Interviewer: The target is a copper chaperone from Bacteroidota: MDALPQKTVLIFKTNIKHHDDVSVVTPLLNQTHGIHQWNVATDDVDKVLRIETFQLQADEIINLINSAGYHCEEFLY

The starting antibody Fv, numbered sequentially along each chain, is: VH: DVKLVESGGGLVKLGGSLKLSCAASGFAFGFIPMSWVRQTPEKRLELVAVIDPVGYEAYYPDTVKGRFTISRDNAQNTLYLQMSSLKSEDTALYYCARPPISPSTGPGYWGQGTTLTVSS VL: DVVMTQTPLSLPVSLGDQASISCRSSQSLVDSKGNNYLHWYLQKPGQSPKLLIYKASNRVSGVPDRFSGSGSGTDFTLKISRVEAEDLGVYFCSQTLQRLQTFGGGTKLEIK

This is the structural model for those sequences.
């Protein structure tokens, strides 16, 4: 029996700055299967998007956010 | 203003234990991975622990794996490093740090450090 | 672990000179999109390290344009076109592409 899936945290620098920007990305993120939880710190200098997921890859999130017209760059640590 | 303030350093005997703390403010702490970086007396820098923004995963170099544990309390904006089985080579200035991510985070993402001295 | 090798270890200069510091990594630091996860820090005497250049060539806000970073893959260079007294200290390169973050051994920029 394989180990239980581990949640991972993906983090991104974005330009999701205003409430209207959040309103644009909210339905896209909410309907994406595999996102367990997401948050964006719009008043942070980096406008950090935090995604908790079991299996999604960063490129999937980057493509989604870019398709909505926003910058999204993976933060590596 | 990003501010990181380390505390809890001191003099400890070989094989002893010590817990460091880091109080963070001025940024969205729960969104940012955090690390402990030490600077030896020879001025060499080594990351000794990093933890994801939520605290699900932590990573350590082989030099400290099994002896050091990083943890975080996002409700208190505090980062910790529990150290055990201390060796003389653990003597260093320990910095709390957020890793480099962006030009907009500014120059203040390392604290001033707290000193651990391990004596025989 | 990715090994970071800096040269020289000590760099004596006269004020107004150009300075050049090399950093080599044991593995490529470029991702599939062309970003180089190589960063430069300056540690002035008595201070903690401060980020100077991120992703090989991007200056942190407030860093003078006499600092420039270049390179890609495994070979990187930091140049200071006209050294000033405030530039003295120890320069470190660091990588964040491969876990864990690792640092070069440092280059001390000092007056002849």
């Amino acid at each position: 029996m394989d180990a239980l899936p581990q949640k991972t945290v993906l983090i991104f620098k974005t330009n999701i700055k205003h409430h209207d920007d959040v309103s644009v990305v909210t339905p896209l993120l909410n309907q994406t299967h595999g996102i367990h939880q997401w948050n964006v710190a719009t008043d942070d200098v980096d406008k950090v998007l935090r995604i908790e997921t079991f299996q999604l890859q960063a490129d999937e999130i980057i493509n989604l956010i870019n398709s909505a017209g926003y910058h999204c760059e993976e933060f590596l640590y | 203003d990003v501010k990181l303030v380390e505390s809890g350093g001191g003099l400890v005997k070989l094989g002893g234990s010590l817990k460091l703390s880091c109080a963070a403010s001025g940024f969205a702490f729960g969104f940012i991975p955090m690390s402990w970086v030490r600077q030896t007396p020879e001025k060499r820098l080594e990351l000794v622990a990093v933890i994801d923004p939520v605290g699900y995963e932590a990573y350590y170099p082989d030099t400290v794996k099994g002896r050091f544990t990083i943890s975080r309390d996002n409700a208190q904006n505090t980062l910790y490093l529990q150290m055990s089985s201390l060796k003389s080579e653990d003597t260093a200035l320990y910095y709390c740090a957020r890793p480099p991510i962006s030009p907009s985070t500014g120059p203040g993402y390392w604290g001033q450090g707290t000193t651990l001295t391990v004596s025989s | 672990d990715v090994v970071m090798t800096q040269t020289p270890l000590s760099l004596p200069v006269s004020l107004g000179d150009q300075a050049s510091i090399s950093c080599r990594s044991s593995q490529s630091l470029v991702d599939s999109k062309g970003n180089n996860y190589l960063h430069w820090y300056l540690q002035k005497p008595g201070q903690s390290p401060k980020l100077l250049i991120y992703k090989a060539s991007n200056r942190v806000s407030g860093v003078p344009d006499r600092f420039s970073g270049s390179g890609s893959g495994t070979d990187f260079t930091l140049k200071i076109s006209r050294v000033e007294a405030e530039d003295l200290g120890v320069y470190f390169c660091s990588q964040t592409l491969q876990r864990l973050q690792t640092f070069g051994g440092g280059t001390k920029l000092e007056i002849k």

Designer: Every structure and outcome here comes from prediction, with no affinity measured.

Interviewer: In heavy-chain (HC) CDR-H1, Phe31 rests on target Asn39, Val40, Ala41, Val48 and Arg50, while Ile32 grazes Val48. Does HC Phe31→Asp with Ile32→Leu raise, lower or preserve binding?

Designer: It lowers predicted binding. HC Leu32 meets target Val48, and Asp31 bonds to Asn39 and Arg50, but broad nonpolar contact disappears, as does HC Gly30's backbone hydrogen bond to Arg50. Polar bonds seem a poor substitute. The start remains the template, our best so far.

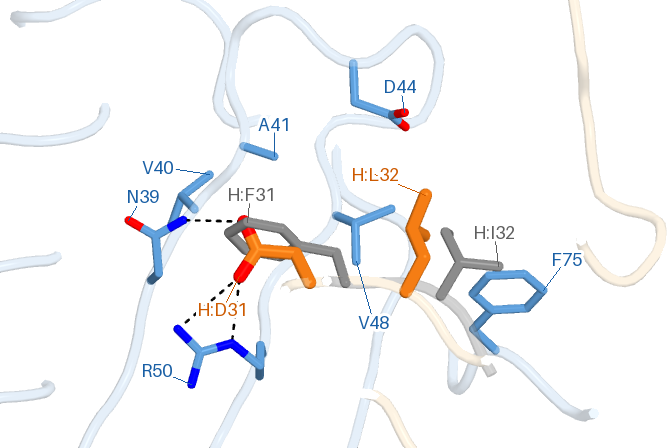
HC Phe31→Asp and Ile32→Leu near target Asn39, Val48 and Arg50, with old side chains gray, new ones orange and target residues blue. Here and below, any dashes link polar atoms that lie close in one sampled model; the text counts only contacts that most of the models share.

Interviewer: HC Glu57, in CDR-H2, brushes target Gln6, Lys7 and Thr8. What's your estimate for HC Glu57→Gln?

Designer: It strengthens binding greatly, by this estimate, and becomes the template. Gln57 hydrogen-bonds to target Lys7's backbone, plausibly because an amide can donate a hydrogen bond where a carboxylate cannot.

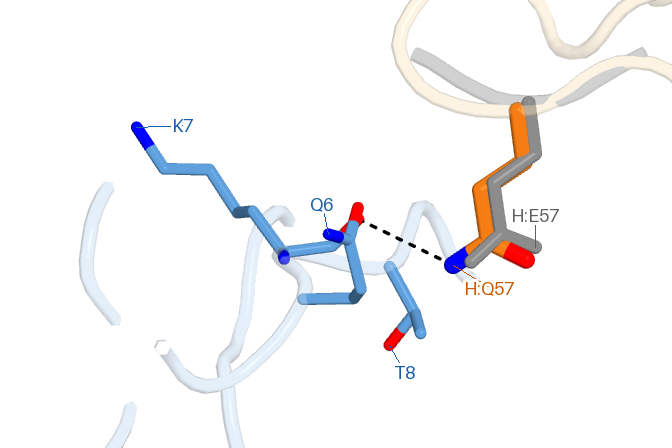
HC Glu57→Gln beside target Gln6, Lys7 and Thr8.

Interviewer: Light-chain (LC) Leu97, in CDR-L3, skims target Leu76. What's the likely effect of LC Leu97→Val with HC Phe31→His, on the target's Asn39 patch?

Designer: Likely a large loss. LC Val97 makes no lasting contact. HC His31 hydrogen-bonds to target Asn39 but loses Val40 and Val48. A smaller, polar ring may fit poorly, though either swap could contribute.

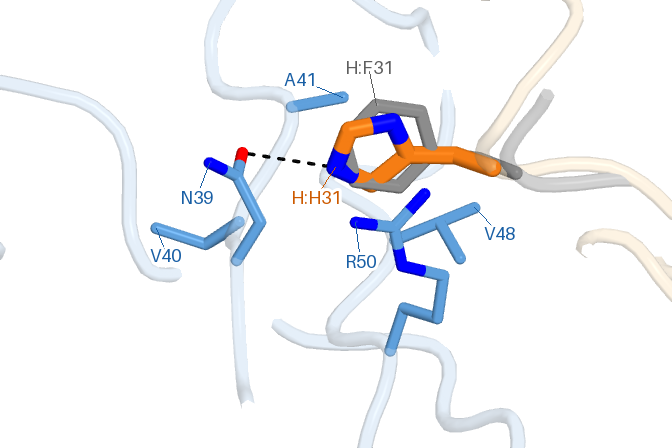
HC Phe31→His beside target Asn39, Val40, Val48 and Arg50.

Interviewer: Rank HC Phe31→Leu plus Ile32→Leu against the template, where both residues reach target Val48.

Designer: The template is predicted to bind far more strongly. HC Leu32 contacts target Val48, but Leu31 misses it and Val40. Hydrophobicity alone seems insufficient without the broad ring, although the swaps aren't separated.

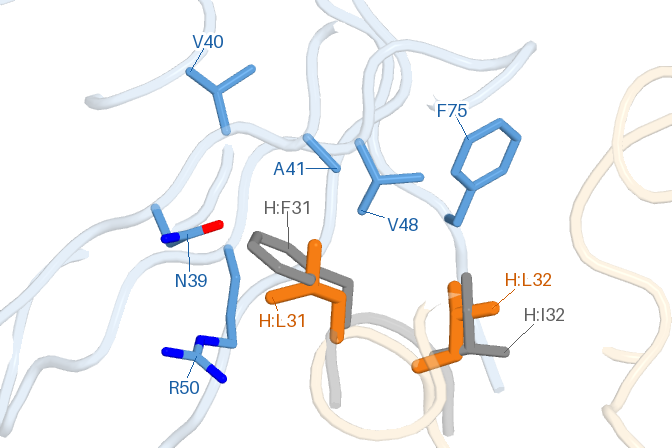
HC Phe31→Leu and Ile32→Leu near target Val40, Val48 and Arg50.

Interviewer: Consider LC Tyr37→Gly in CDR-L1, where tyrosine lies against target Leu76. Which way does binding go?

Designer: Down, in the prediction. Glycine leaves target Leu76 uncovered, and a new contact between LC Arg99 and target Tyr77 apparently cannot compensate.

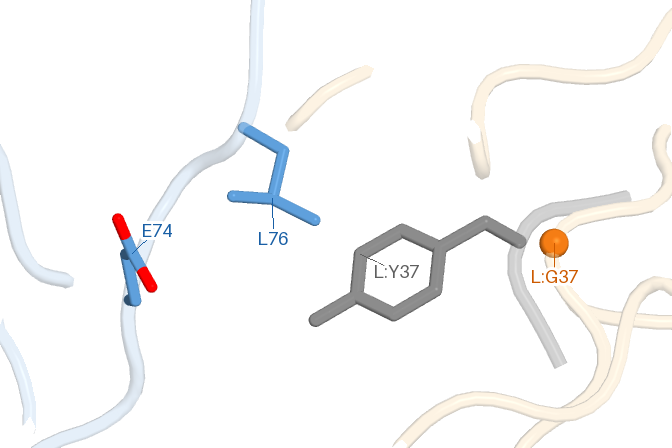
LC Tyr37→Gly beside target Glu74 and Leu76.

Interviewer: HC Phe27, in CDR-H1, just reaches target Asp44. Does HC Phe27→Tyr make a better or worse binder?

Designer: Neither; predicted binding stays comparable, and the template stands. Tyr27 finds no stable contact, suggesting a peripheral position.

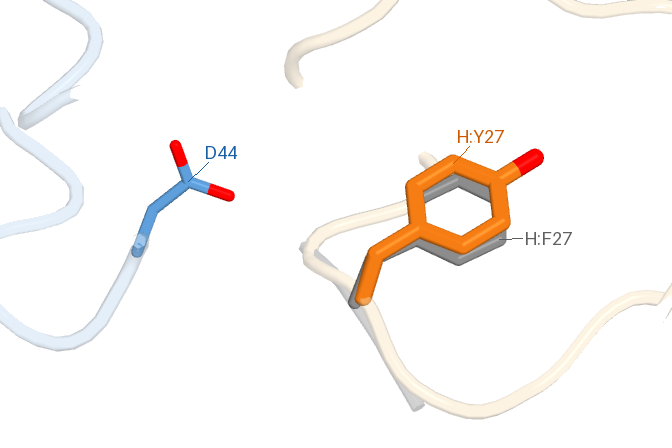
HC Phe27→Tyr near target Asp44.

Interviewer: HC Ile101, in CDR-H3, leans on target Phe75. Does HC Ile101→Val raise, lower or preserve binding?

Designer: It preserves predicted binding. Valine still reaches target Phe75, so the extra carbon seems dispensable. Isoleucine stays.

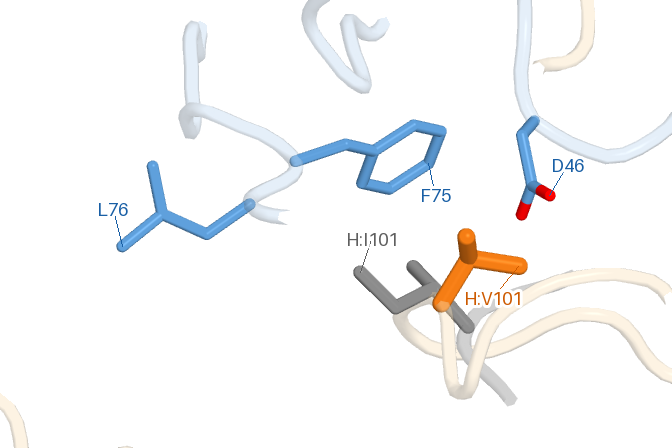
HC Ile101→Val near target Asp46, Phe75 and Leu76.

Interviewer: HC Pro33 sits against target Ile11 and Tyr77, and HC Phe31 covers the Asn39 patch. Your estimate for HC Phe31→His with Pro33→Tyr?

Designer: It weakens binding sharply, by this estimate. No reliable pose emerges, so contacts cannot explain it. Tyrosine might crowd proline's place, but histidine also features in an earlier loss.

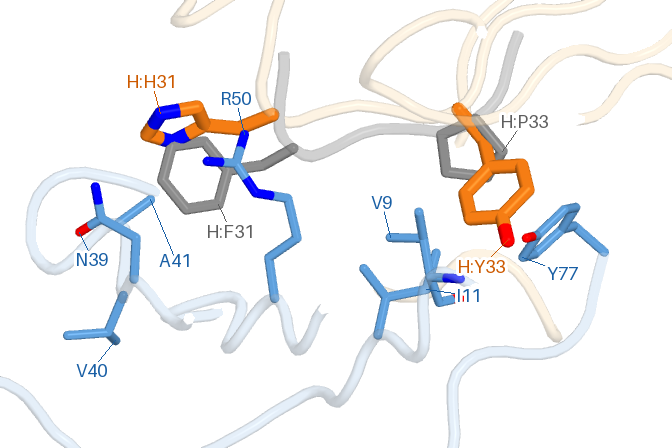
HC Phe31→His and Pro33→Tyr, overlaid on the template's pose, near target Ile11, Asn39, Arg50 and Tyr77.

Interviewer: HC Ile32 only grazes target Val48 and Phe75. What's the likely effect of HC Ile32→Arg?

Designer: Likely a gain, and this becomes the template. Arg32 forms salt bridges with target Asp44 and Asp46. Its long, positive side chain appears well suited to that acidic loop.

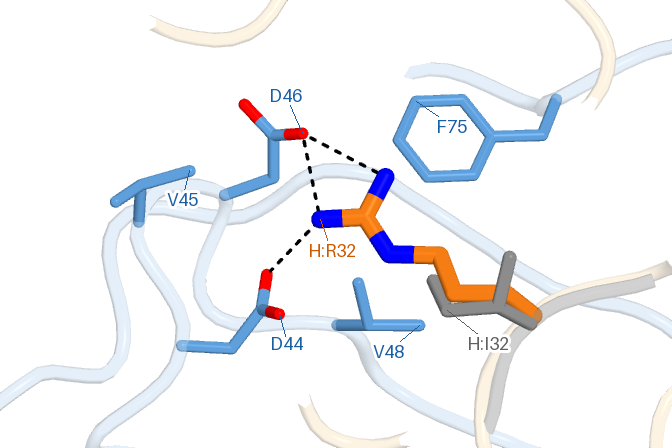
HC Ile32→Arg near target Asp44, Asp46 and Val48.

Interviewer: Rank HC Phe31→Tyr plus Gln57→Glu against the template, where they respectively cover the target's Asn39 patch and bond to its Lys7 backbone.

Designer: The template binds more strongly, as modelled. HC Tyr31 keeps all of phenylalanine's contacts, while Glu57 gives up the backbone bond. Since this reverses an earlier gain, Glu57 is the likelier cause.

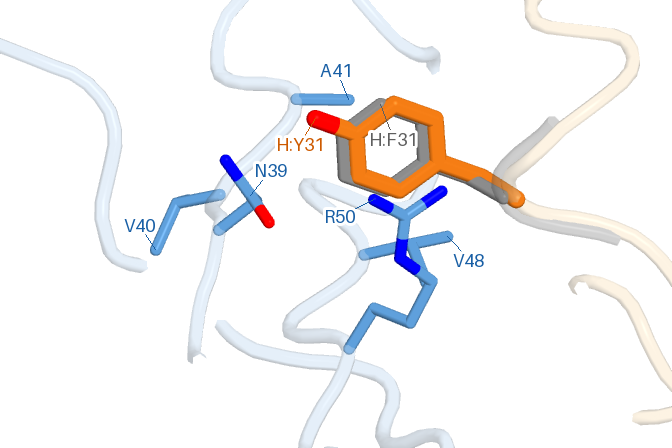
HC Phe31→Tyr beside target Asn39, Val40, Ala41, Val48 and Arg50.

Interviewer: Consider HC Ile101→Phe, at the contact with target Phe75. What happens to binding?

Designer: It is predicted to hold level, so the template stands. The ring keeps target Phe75 and adds Lys13 and Asp46, but touching more residues brings no evident benefit.

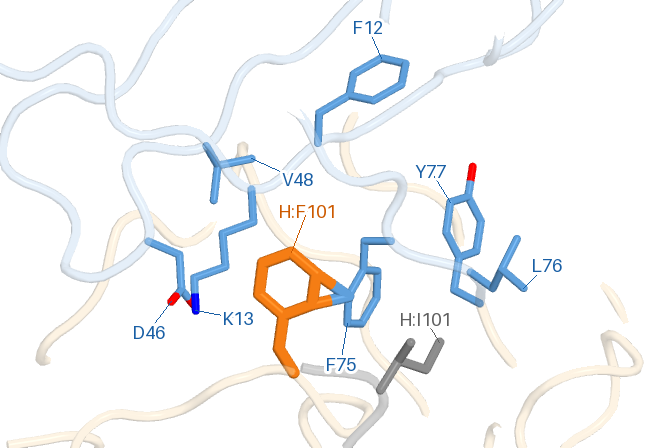
HC Ile101→Phe near target Lys13, Asp46 and Phe75.

Interviewer: Does HC Ile101→Met, again facing target Phe75, give a better or worse binder?

Designer: Neither; it is expected to stay comparable and isn't kept. Methionine also meets target Phe75, which seems to accept varied hydrophobic partners.

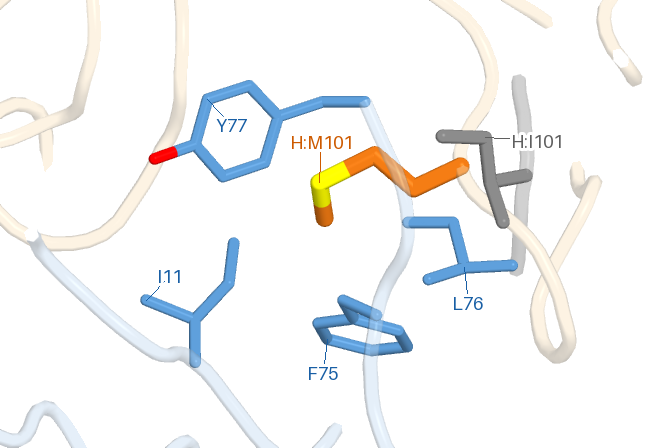
HC Ile101→Met near target Ile11, Phe75 and Tyr77.

Interviewer: HC Phe31 covers the target's Asn39 patch, and HC Arg32 pairs with its Asp44 and Asp46. Does HC Phe31→Leu with Arg32→Asn raise, lower or preserve binding?

Designer: It lowers predicted binding substantially. HC Leu31 retains only target Arg50, Asn32 loses both salt bridges, and HC Gly30 and Gln57 lose their hydrogen bonds. Removing ring and charge together probably loosens the wider interface.

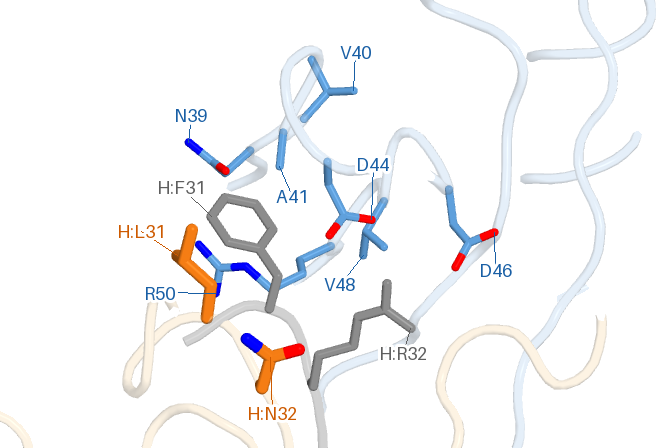
HC Phe31→Leu and Arg32→Asn near target Asn39, Asp44, Asp46 and Arg50.

Interviewer: LC Leu97 skims target Leu76. Your estimate for LC Leu97→Phe?

Designer: It preserves binding, by this estimate, and leucine stays. The ring makes equally faint contact, so bulk seems to add little. Elsewhere, HC Thr105 meets target Val45.

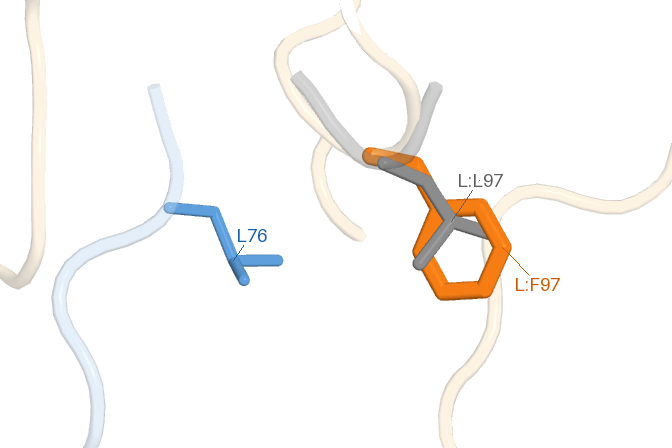
LC Leu97→Phe near target Leu76.

Interviewer: HC Tyr56, in CDR-H2, lies on target Val9 and hydrogen-bonds to Lys7 and Glu52. HC Ser102, in CDR-H3, touches target Phe75. What's the likely effect of HC Tyr56→Asn with Ser102→Ile?

Designer: Likely a loss. HC Asn56 keeps only the bond to target Glu52, Ile102 brushes Glu73 and Phe75, and HC Gln57's backbone bond disappears. The ring may support its neighbors, though neither swap is isolated.

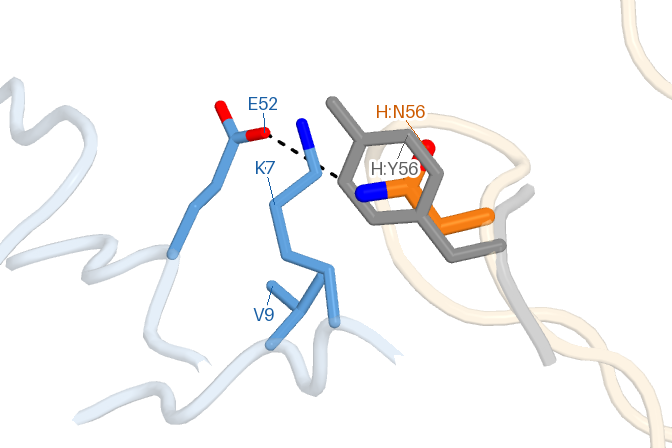
HC Tyr56→Asn beside target Lys7, Val9 and Glu52.

Interviewer: In CDR-H3, HC Ile101 contacts target Phe75, while HC Pro107 has no lasting target contact. Rank HC Ile101→Phe plus Pro107→Arg against the template.

Designer: The variant is predicted to be stronger and becomes the template. HC Phe101 again reaches target Lys13, Asp46 and Phe75. HC Pro33 gains Phe75, while HC Val50 and Pro99 replace Asp52 against target Tyr77. Phe101 alone makes no difference, which implicates Arg107 or the pairing. Arg107 has no steady target contact, so any effect through loop shape or charge is conjecture.

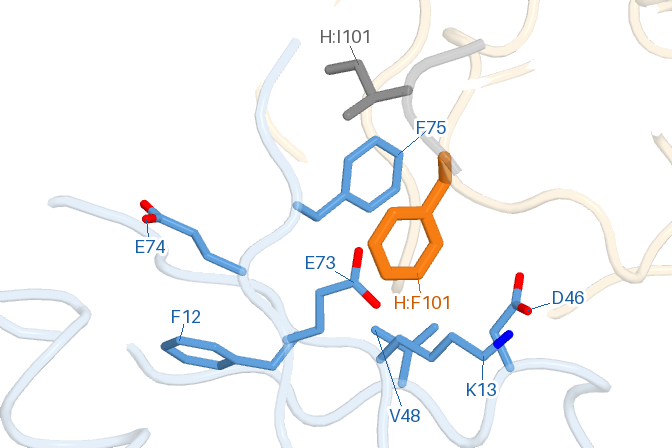
HC Ile101→Phe near target Lys13, Asp46, Glu73 and Phe75.

Interviewer: Consider HC Phe31→Tyr alone, on the target's Asn39 patch. Does it raise, lower or preserve binding?

Designer: It preserves predicted binding, and phenylalanine stays. Tyrosine covers the same patch, although HC Tyr56 loses its hydrogen bond to target Lys7. Either six-membered ring seems to fit.

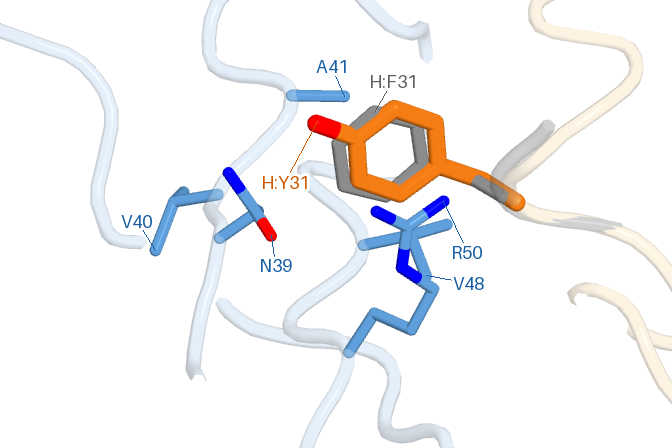
HC Phe31→Tyr beside target Asn39, Val40, Ala41, Val48 and Arg50.

Interviewer: Which design comes out best?

Designer: The one carrying HC Ile32→Arg, Glu57→Gln, Ile101→Phe and Pro107→Arg, predicted to bind far better than the start, with a confidently modelled interface: VH: DVKLVESGGGLVKLGGSLKLSCAASGFAFGFRPMSWVRQTPEKRLELVAVIDPVGYQAYYPDTVKGRFTISRDNAQNTLYLQMSSLKSEDTALYYCARPPFSPSTGRGYWGQGTTLTVSS VL: DVVMTQTPLSLPVSLGDQASISCRSSQSLVDSKGNNYLHWYLQKPGQSPKLLIYKASNRVSGVPDRFSGSGSGTDFTLKISRVEAEDLGVYFCSQTLQRLQTFGGGTKLEIK

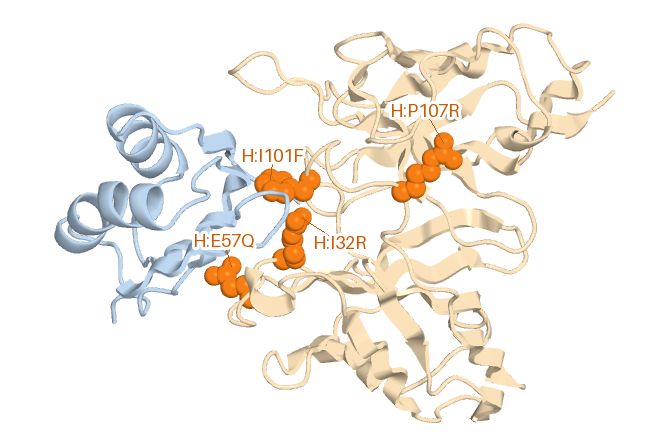
The final complex, with the target pale blue, the binder pale orange and changed side chains as orange spheres.

Interviewer: What does this target want from a binder?

Designer: The predictions favor phenylalanine or tyrosine at HC 31, across the target's strands; arginine at HC 32, facing its Asp44 and Asp46; and glutamine at HC 57, bonding to its Lys7 backbone. HC 101 accepts various hydrophobic side chains against target Phe75, with phenylalanine plus HC Arg107 faring best. LC Tyr37 should stay on target Leu76. Keeping HC Pro33 and Tyr56 also looks prudent, though that evidence comes from paired swaps.

They disfavor glutamate at HC 57 and glycine at LC 37, and every pair that puts aspartate, histidine or leucine at HC 31 fares worse. Larger side chains at the fringe, HC 27 and LC 97, offer no predicted gain.